The binder covers a surface of the bacterial sulfur carrier protein ThiS made of hydrophobic strand residues, neighbouring loops, a few charged helix residues and the glycine-rich C-terminal tail.

Target sequence: MVCVKVNGRQETLPENYTITQLLSQKELDASYVVVQLNFEIIERSLLSETILNEGDQLEILKFLGGG

The starting design is an antibody Fv: VH: QVQLVQSGAEVKKPGSSVKVSCKASGGTSDYYEISWVRQAPGQGLEYLGYIMMVDGYSTYNEKFKGRVTITADKSTSTAYMELSSLRSEDTAVYYCARNDLEKAGENYNTEVWGQGTMVTVSS VL: DVVMTQSPLSLPVTLGQPASISCRSSQSLLDLDGDNYLNWFQQRPGQSPRRLIYKASIRDSGVPDRFSGSGSGTDFTLKISRVEAEDVGVYYCMQTRHRPLTFGQGTKLEIK

The predicted pose of the binder on its target:
């Protein structure tokens, strides 16, 4: 289990958890969001292969008030 | 004091294409999207799609897949919507709208609309 | 597509009286964080639409407090506590929870 800060809140996630898996858990469509990992925008093509590690800071930024 | 200014009215023949521009001014951030919505005369609102200005990612209503293309030029803060293979039922006012990025824990979400662009498709 | 159904479609109201507009969605608009992704728009005659309410109940900046939104899941309501002449126009609900984004058919508010 790793501890990650998601939108300012601590969450405990499985090891080897990808950003795509986190978005799926939250029922968010990648087409509705922009993801920043440690203050850098993550390309959509890399979401499924980017693993969340202990101490990571993730911002999921939504548009249209949706998602 | 963000403003959206759209290109002028267009009259088109069936089978042709139209490209409508939407220029954003007065803002300082790339963290917004431009949505496109149309309204046929006397009818309701219909969503076409949007583009995320930060990375150029766009998505479309499946109803228009293959006919609509949404693009942007970040250097001029301008979004474009192109509709191809025009039909008479595409006659409508086309609006762009800007929505700023929603951050967690904030109740601030700015929305601004363009003035609309009338597109008339007639033979 | 998520179908958004408004009622009534035509709403004549006496000045100073309350008005209420219903919007029902074919799927729940509630997300895992407890937010309802339902917006309300006003379109005055000859003008672009303007958002009044987002996330079902949050008023946009500059929107008078006589406008309020409520509801959860599939059933939502826009209320105007006292209708003023400037409130004439068409009101739309829109869901932003599911793709594609979809609007209700509109409610035309008129002064009788």
């Amino acid at each position: 289990m790793v501890c990650v800060k998601v939108n300012g809140r601590q969450e405990t996630l499985p090891e080897n958890y990808t950003i795509t898996q986190l978005l799926s858990q939250k029922e968010l469509d990648a087409s509705y969001v922009v993801v920043q990992l440690n203050f850098e925008i993550i390309e959509r093509s890399l979401l499924s292969e980017t693993i969340l590690n202990e101490g990571d800071q993730l911002e999921i930024l939504k548009f249209l008030g949706g998602g | 004091q963000v403003q959206l200014v759209q290109s002028g009215a267009e009259v088109k023949k069936p089978g042709s294409s139209v490209k409508v521009s939407c220029k954003a001014s007065g803002g300082t951030s790339d963290y917004y999207e431009i949505s496109w919505v149309r309204q046929a005369p006397g009818q309701g609102l219909e969503y076409l799609g949007y583009i995320m200005m930060v990375d150029g990612y766009s998505t479309y209503n499946e109803k228009f897949k293959g006919r609509v293309t949404i693009t942007a030029d970040k250097s001029t803060s301008t979004a474009y919507m192109e509709l191809s293979s025009l039909r008479s039922e595409d006659t409508a006012v086309y609006y762009c709208a800007r929505n700023d990025l929603e951050k967690a824990g904030e109740n601030y979400n700015t929305e601004v609309w363009g003035q609309g662009t009338m597109v008339t498709v007639s033979s | 597509d998520v179908v958004m159904t408004q009622s009534p479609l035509s709403l004549p109201v006496t000045l100073g009286q309350p008005a209420s507009i219903s919007c029902r969605s074919s799927q729940s608009l509630l997300d895992l964080d407890g937010d309802n992704y339902l917006n309300w728009f006003q379109q005055r005659p000859g003008q672009s639409p303007r958002r009044l309410i987002y996330k079902a109940s949050i008023r946009d900046s500059g929107v008078p407090d006589r406008f309020s939104g409520s509801g959860s899941g599939t059933d939502f309501t826009l209320k105007i506590s006292r209708v003023e002449a400037e409130d004439v126009g068409v009101y739309y609900c829109m869901q932003t929870r599911h793709r594609p984004l979809t609007f209700g058919q509109g409610t035309k508010l008129e002064i009788k």

Residues are numbered sequentially along each chain, not by an antibody scheme. All structures and outcomes here are computed predictions, and none has been confirmed by experiment. Each variant is built on and compared with the baseline, the best design up to that point.

## Heavy-chain 50 and 57

What is the expected affinity change for heavy-chain p.Tyr50Leu with p.Tyr57Phe? None to speak of, so the baseline stays. Position 50 loses its hydrogen bond to the target's Ser31 backbone and its packing against Tyr32, while Phe57 still meets target Ser31 and Arg44. Heavy-chain Thr59 now touches target Tyr32, which may compensate.

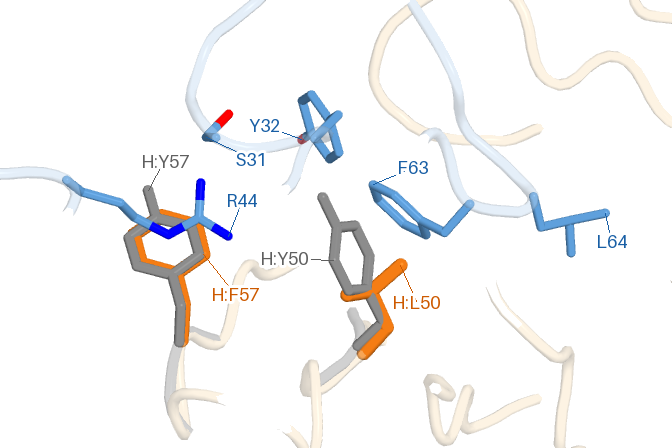
Heavy-chain p.Tyr50Leu and p.Tyr57Phe, with old side chains gray, new ones orange, and target residues including Ser31, Tyr32 and Arg44 blue. Dashes in these pictures mark polar contacts in a single prediction; some don't hold up in repeat predictions, and the text doesn't count them.

## Heavy-chain 32, light-chain 97

Assume heavy-chain p.Tyr32Phe and light-chain p.Arg97His are introduced. Is binding predicted to drop? No, it is predicted to stay level, and neither is kept. Heavy-chain position 32 has no lasting target contact in either form. His97 gives up the salt bridge to target Glu27, which appears dispensable here.

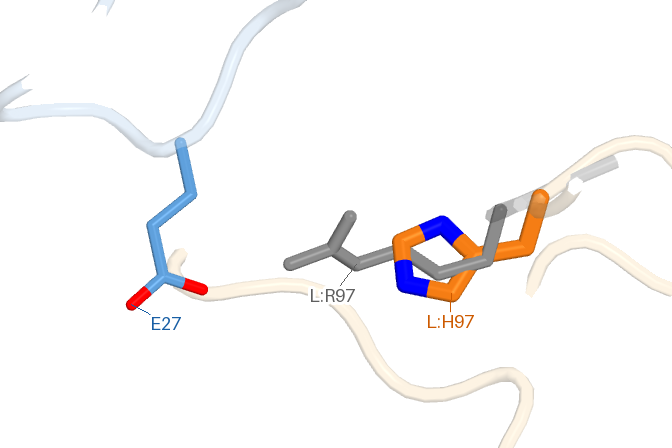
Light-chain p.Arg97His with target Glu27.

## Heavy-chain 57, light-chain 99

Is there any binding benefit from heavy-chain p.Tyr57Asp with light-chain p.Arg99Leu? Neither benefit nor harm is predicted, and the baseline stands. Asp57 trades packing against target Ser31 for a salt bridge to Arg44, perhaps an even exchange. Leu99 rests against target Tyr32 as the arginine does, so that contact seems to need no charge.

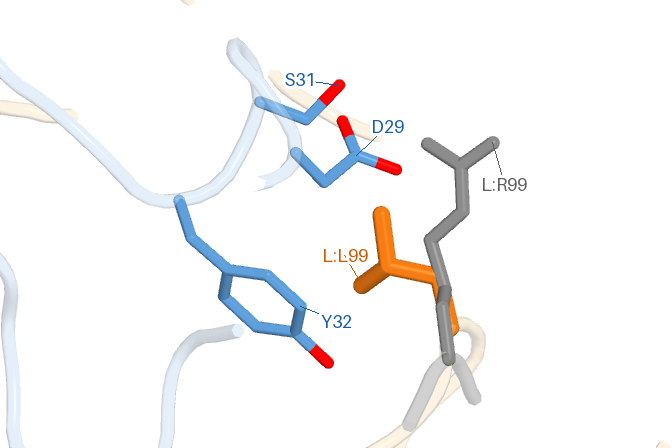
Light-chain p.Arg99Leu with target Asp29, Ser31 and Tyr32.

## Light-chain 33

How is affinity expected to change with light-chain p.Asp33Glu? It increases, and this variant becomes the baseline. The aspartate forms a salt bridge with target Lys62, whereas the longer glutamate finds no steady partner. Light-chain Asp31 also loses its bridge to that lysine. These contacts do not explain the gain.

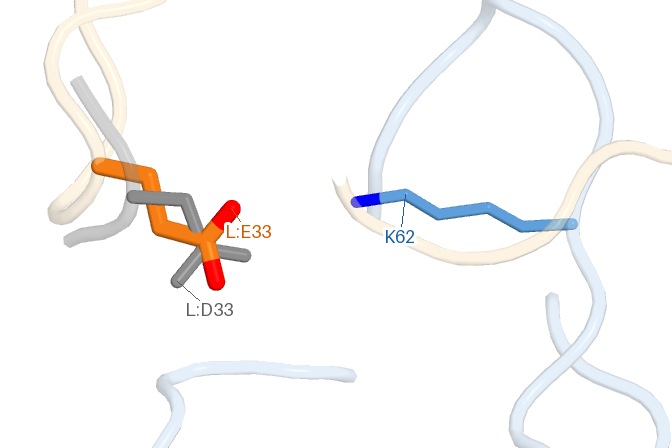
Light-chain p.Asp33Glu with target Lys62.

## Position 54 in both chains

Suppose heavy-chain p.Val54Ile and light-chain p.Tyr54Phe are made. Does predicted binding fall? No, it holds steady, and the baseline is unchanged. Isoleucine keeps the valine's contact with target Val34 and also reaches Ile41, without evident reward. In the light-chain framework, the ring lies against target Leu64 with or without its hydroxyl.

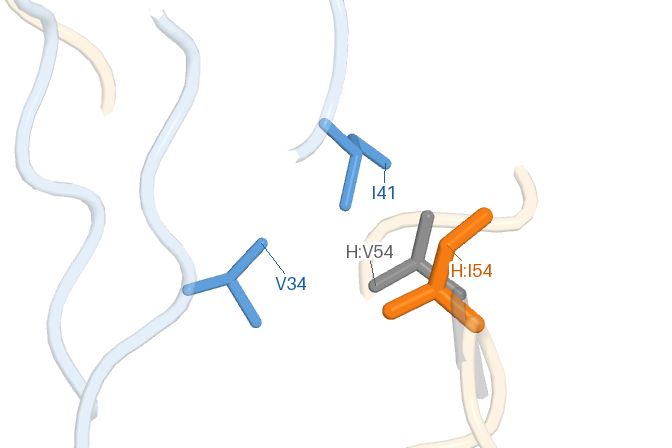
Heavy-chain p.Val54Ile with target Val34 and Ile41.

## Light-chain 99

Does binding gain anything from light-chain p.Arg99Val? No gain or loss is predicted, so arginine stays. Valine preserves the packing against target Tyr32, and heavy-chain Asn99 picks up target Phe63. As with leucine, a hydrocarbon side chain seems able to stand in for the arginine's aliphatic stem.

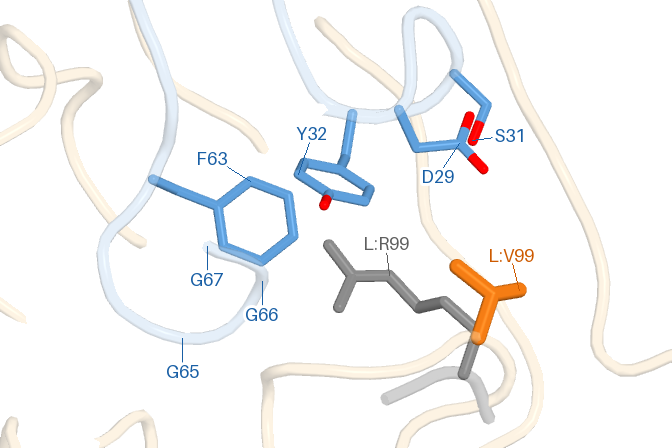
Light-chain p.Arg99Val with target Asp29, Ser31, Tyr32, Phe63 and the tail glycines.

## Heavy-chain 54 and 102

What affinity change is expected from heavy-chain p.Val54Ile with p.Glu102Gln? Essentially none, and neither is carried forward. Ile54 shifts from target Val34 to Ile41. Gln102 keeps both the packing against target Leu64 and the hydrogen bond with Lys62. That bond joins two backbones, which may be why the side-chain charge matters little.

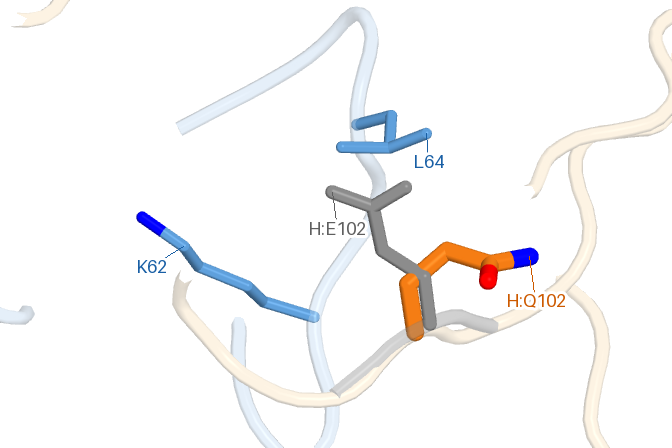
Heavy-chain p.Glu102Gln with target Lys62 and Leu64.

## Heavy-chain 54, light-chain 97

Assume heavy-chain p.Val54Leu and light-chain p.Arg97Asn go in. Is binding predicted to drop? Yes, it is, and the baseline stays. Leu54 leaves target Val34 for Ile41, Asn97 loses the salt bridge to target Glu27, and light-chain Thr96 loses a hydrogen bond to the target's Leu64 backbone. Earlier variants tolerate similar losses, so the cost may lie in their combination.

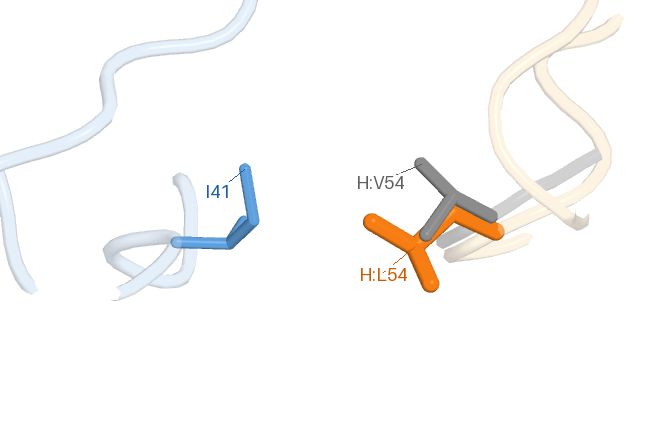
Heavy-chain p.Val54Leu with target Ile41, the old binder overlaid on the new pose.

## Light-chain 37

Is there any binding benefit from light-chain p.Tyr37Arg? None: it is a predicted liability, and tyrosine stays. The tyrosine hydrogen-bonds to target Lys62 and lies against Gly65 and Gly66. Arginine loses these contacts and brings a positive charge close to the lysine. The losses and likely repulsion seem to outweigh new hydrogen bonds from heavy-chain Glu33 to the tail.

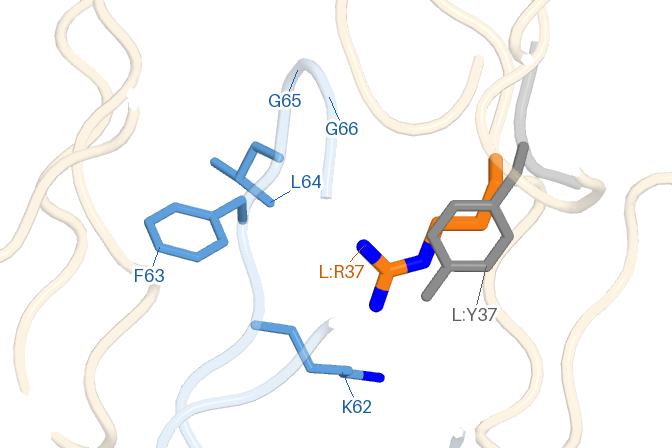
Light-chain p.Tyr37Arg with target Lys62 through Gly66.

## Heavy-chain 31, light-chain 99

What happens to expected affinity with heavy-chain p.Tyr31Leu and light-chain p.Arg99Gly? Very little, so the baseline remains. Leu31 cannot make the tyrosine's hydrogen bond to target Gln36 but still covers Leu61, which may be the more useful job. Gly99 only grazes target Tyr32, suggesting that the arginine's packing there is not essential.

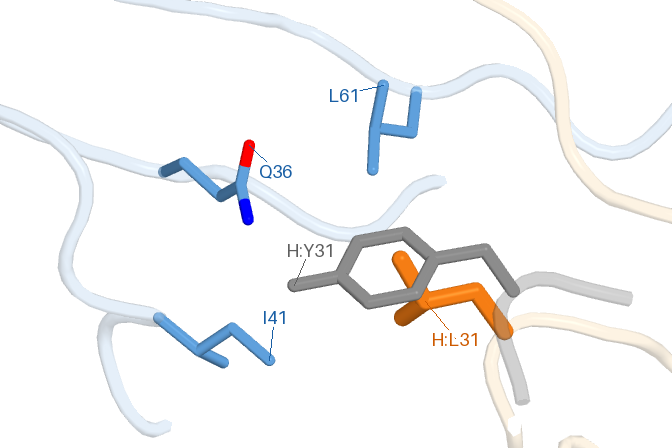
Heavy-chain p.Tyr31Leu with target Gln36, Ile41 and Leu61.

## Heavy-chain 54 and 57

Suppose the heavy chain takes p.Val54Leu and p.Tyr57Leu. Does predicted binding weaken? Yes, and the pair is set aside. Leu54 merely brushes target Val34, where valine packs, and Leu57 keeps its packing but lacks the hydrogen bond to target Ser31. Heavy-chain Tyr31 also loses target Gln36 and Leu61. Both variants with Leu54 fare worse, suggesting a poor shape fit, though neither tests it alone.

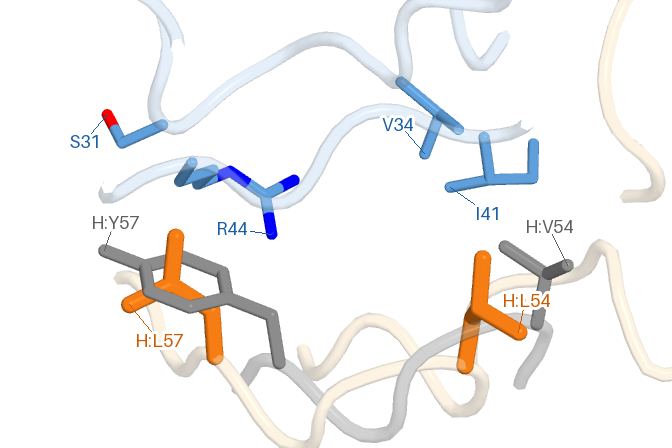
Heavy-chain p.Val54Leu and p.Tyr57Leu with target Ser31, Val34, Ile41 and Arg44.

## Heavy-chain 57 and 104

Does binding benefit from heavy-chain p.Tyr57His with p.Ala104Tyr? Yes, a benefit is predicted, and both join the baseline. His57 keeps the packing against target Ser31 and Arg44 and hydrogen-bonds to the serine's backbone. Where alanine touches only target Asn7, Tyr104 also covers Gly8 and makes a backbone hydrogen bond to Glu59. That wider reach plausibly helps, although the two replacements are not separated here.

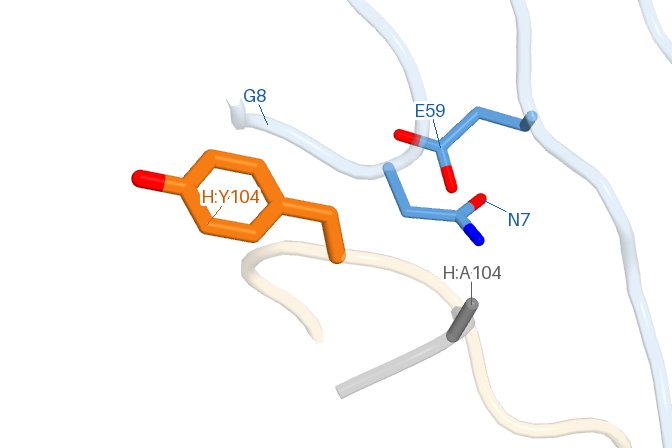
Heavy-chain p.Ala104Tyr with target Asn7, Gly8 and Glu59, the old binder overlaid on the new pose.

## Heavy-chain 50

What is the expected affinity change for heavy-chain p.Tyr50Phe? A decrease, so the baseline stands. Without its hydroxyl, the ring keeps target Tyr32 and adds Phe63, which does not explain a loss. The cause may lie farther away, since light-chain Tyr37 and Thr96 both let go of target Gly67.

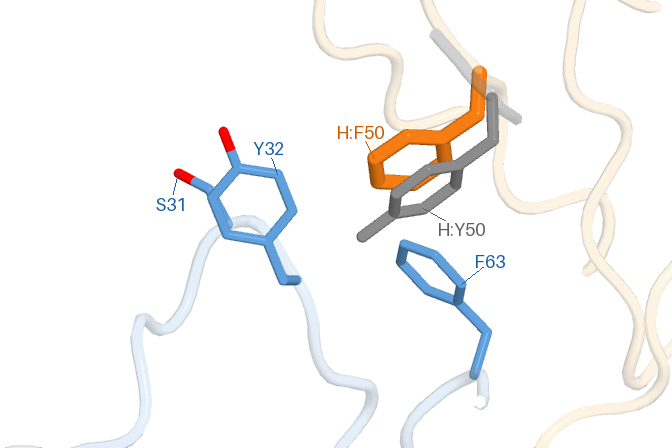
Heavy-chain p.Tyr50Phe with target Ser31, Tyr32 and Phe63.

## Heavy-chain 31, light-chain 96

Assume heavy-chain p.Tyr31His and light-chain p.Thr96Glu are introduced. Is binding predicted to drop? Yes, sharply, and neither is kept. His31 loses the hydrogen bond to target Gln36 and scarcely reaches Leu61. Glu96 still bonds to target Gly65 but loses the threonine's hold on Gly66 and Gly67. Both a less covered Leu61 and an acid near the target's terminal carboxylate could contribute.

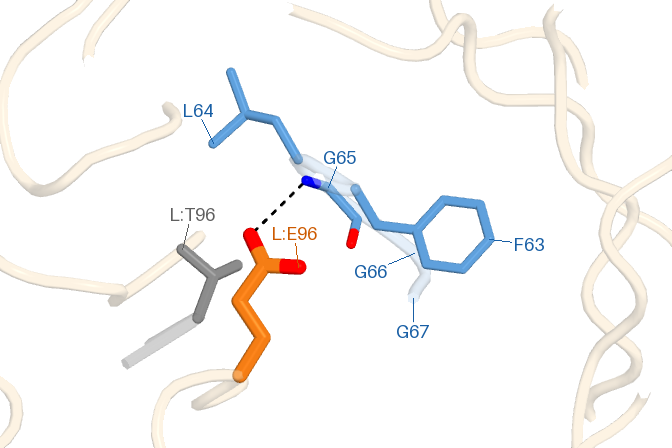
Light-chain p.Thr96Glu with target Phe63 through Gly67.

## Heavy-chain 104, light-chain 99

Is anything gained from heavy-chain p.Tyr104Leu with light-chain p.Arg99Gly? No, predicted binding suffers, and the baseline stays. Leu104 loses target Gly8 and Glu59 and only skims Asn7, while Gly99 again makes faint contact with target Tyr32. Since an earlier variant tolerates that glycine, the missing aromatic ring is the likelier cause.

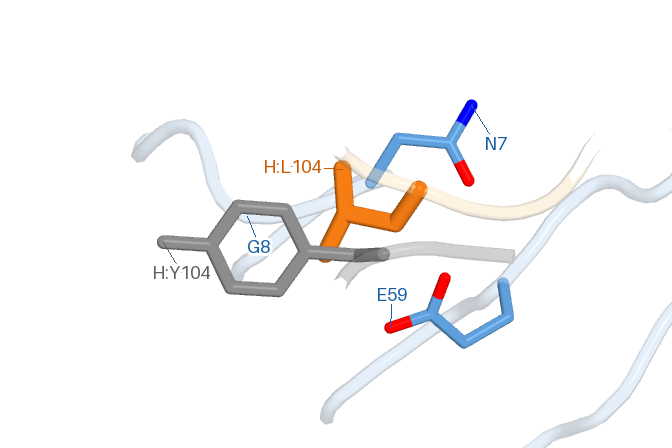
Heavy-chain p.Tyr104Leu with target Asn7, Gly8 and Glu59.

## Heavy-chain 31 and 99

How is affinity expected to change with heavy-chain p.Tyr31Ala and p.Asn99Ser? It falls steeply, and both are discarded. Ala31 reaches neither target Gln36 nor Leu61, and Ser99 gives up target Phe63 for glancing contact with Gly65 and Gly66. The light chain's grip on the tail glycines also loosens. Shrinking both side chains probably leaves the hydrophobic patch poorly covered.

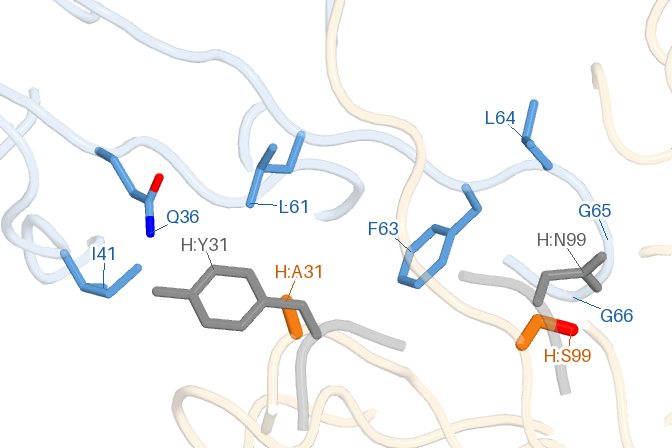
Heavy-chain p.Tyr31Ala and p.Asn99Ser with target residues including Gln36, Leu61 and Phe63.

## Heavy-chain 59 and 104

Suppose heavy-chain p.Thr59Asn and p.Tyr104Leu are made. Does predicted binding fall? Yes, by a large margin, so the baseline remains. Asn59 adds a hydrogen bond to the existing contact with target Tyr32, but Leu104 again loses target Gly8 and Glu59, and contacts along the tail slip. The repeated loss points toward Leu104, though Asn59 may deepen it.

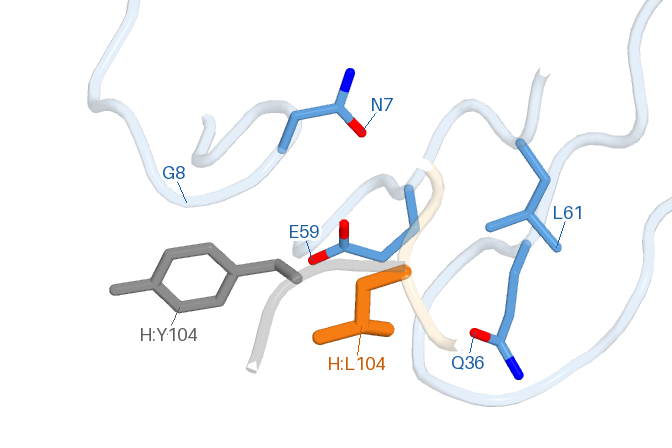
Heavy-chain p.Tyr104Leu with target Asn7, Gly8, Gln36, Glu59 and Leu61.

## Heavy-chain 33 and 50

Is there any binding benefit from heavy-chain p.Glu33Ala with p.Tyr50Phe? Yes, a large predicted benefit, and this variant becomes the baseline. Ala33 touches target Phe63 as the glutamate does, and Phe50 again adds target Phe63 to its contact with Tyr32. Light-chain Arg99 gains a salt bridge to target Asp29, while light-chain Tyr37 releases target Gly66 and Gly67.

Because p.Tyr50Phe alone is unfavorable on the same baseline, p.Glu33Ala makes the difference, although its effect without Phe50 is unknown. A reasonable inference is that alanine avoids the cost of burying a charge against a hydrophobic ring.

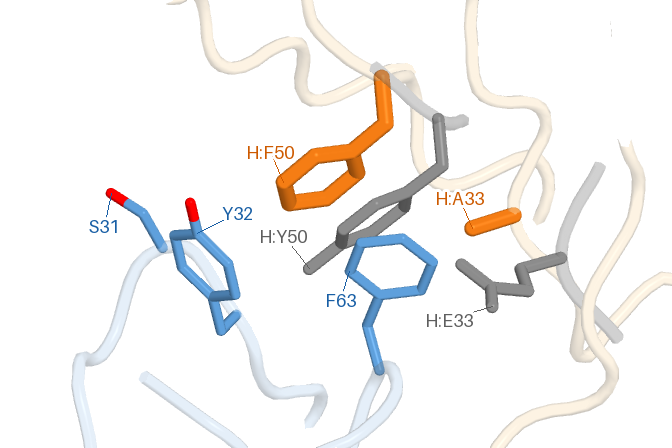
Heavy-chain p.Glu33Ala and p.Tyr50Phe with target Ser31, Tyr32 and Phe63.

## What ThiS asks of a binder

The best design overall carries light-chain p.Asp33Glu and heavy-chain p.Glu33Ala, p.Tyr50Phe, p.Tyr57His and p.Ala104Tyr. It is predicted to bind far better than the start, with a confidently modelled interface.

Its sequence: VH: QVQLVQSGAEVKKPGSSVKVSCKASGGTSDYYAISWVRQAPGQGLEYLGFIMMVDGHSTYNEKFKGRVTITADKSTSTAYMELSSLRSEDTAVYYCARNDLEKYGENYNTEVWGQGTMVTVSS VL: DVVMTQSPLSLPVTLGQPASISCRSSQSLLDLEGDNYLNWFQQRPGQSPRRLIYKASIRDSGVPDRFSGSGSGTDFTLKISRVEAEDVGVYYCMQTRHRPLTFGQGTKLEIK

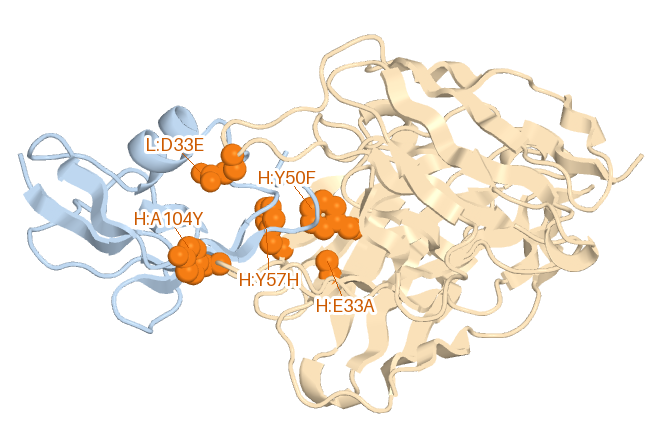
The final complex, with the target pale blue, the binder pale orange and side chains that differ from the start as orange spheres.

The predictions favor uncharged packing around target Phe63, supplied by heavy-chain Met52, Asn99, Leu101 and a small Ala33 paired with an aromatic Phe50. They also favor a heavy-chain residue 31 large and hydrophobic enough to cover target Leu61, valine or isoleucine at heavy-chain 54 near target Val34, and tyrosine at heavy-chain 104 over target Asn7 and Gly8.

Target Lys62 is held by the backbone of heavy-chain 102 and by light-chain Tyr37, which also lines the tail alongside light-chain Thr96. Glutamate is preferred at light-chain 33 and pairs with target Arg9 in the final model. Heavy-chain 57 and light-chain 99 accept varied side chains.

The predictions disfavor a positive charge beside target Lys62 and, with heavy-chain Phe50 present, an acid against target Phe63. On the less certain evidence of paired replacements, they also disfavor leucine at heavy-chain 54 or 104, shrinking heavy-chain 31 and 99 together, and an acid at light-chain 96.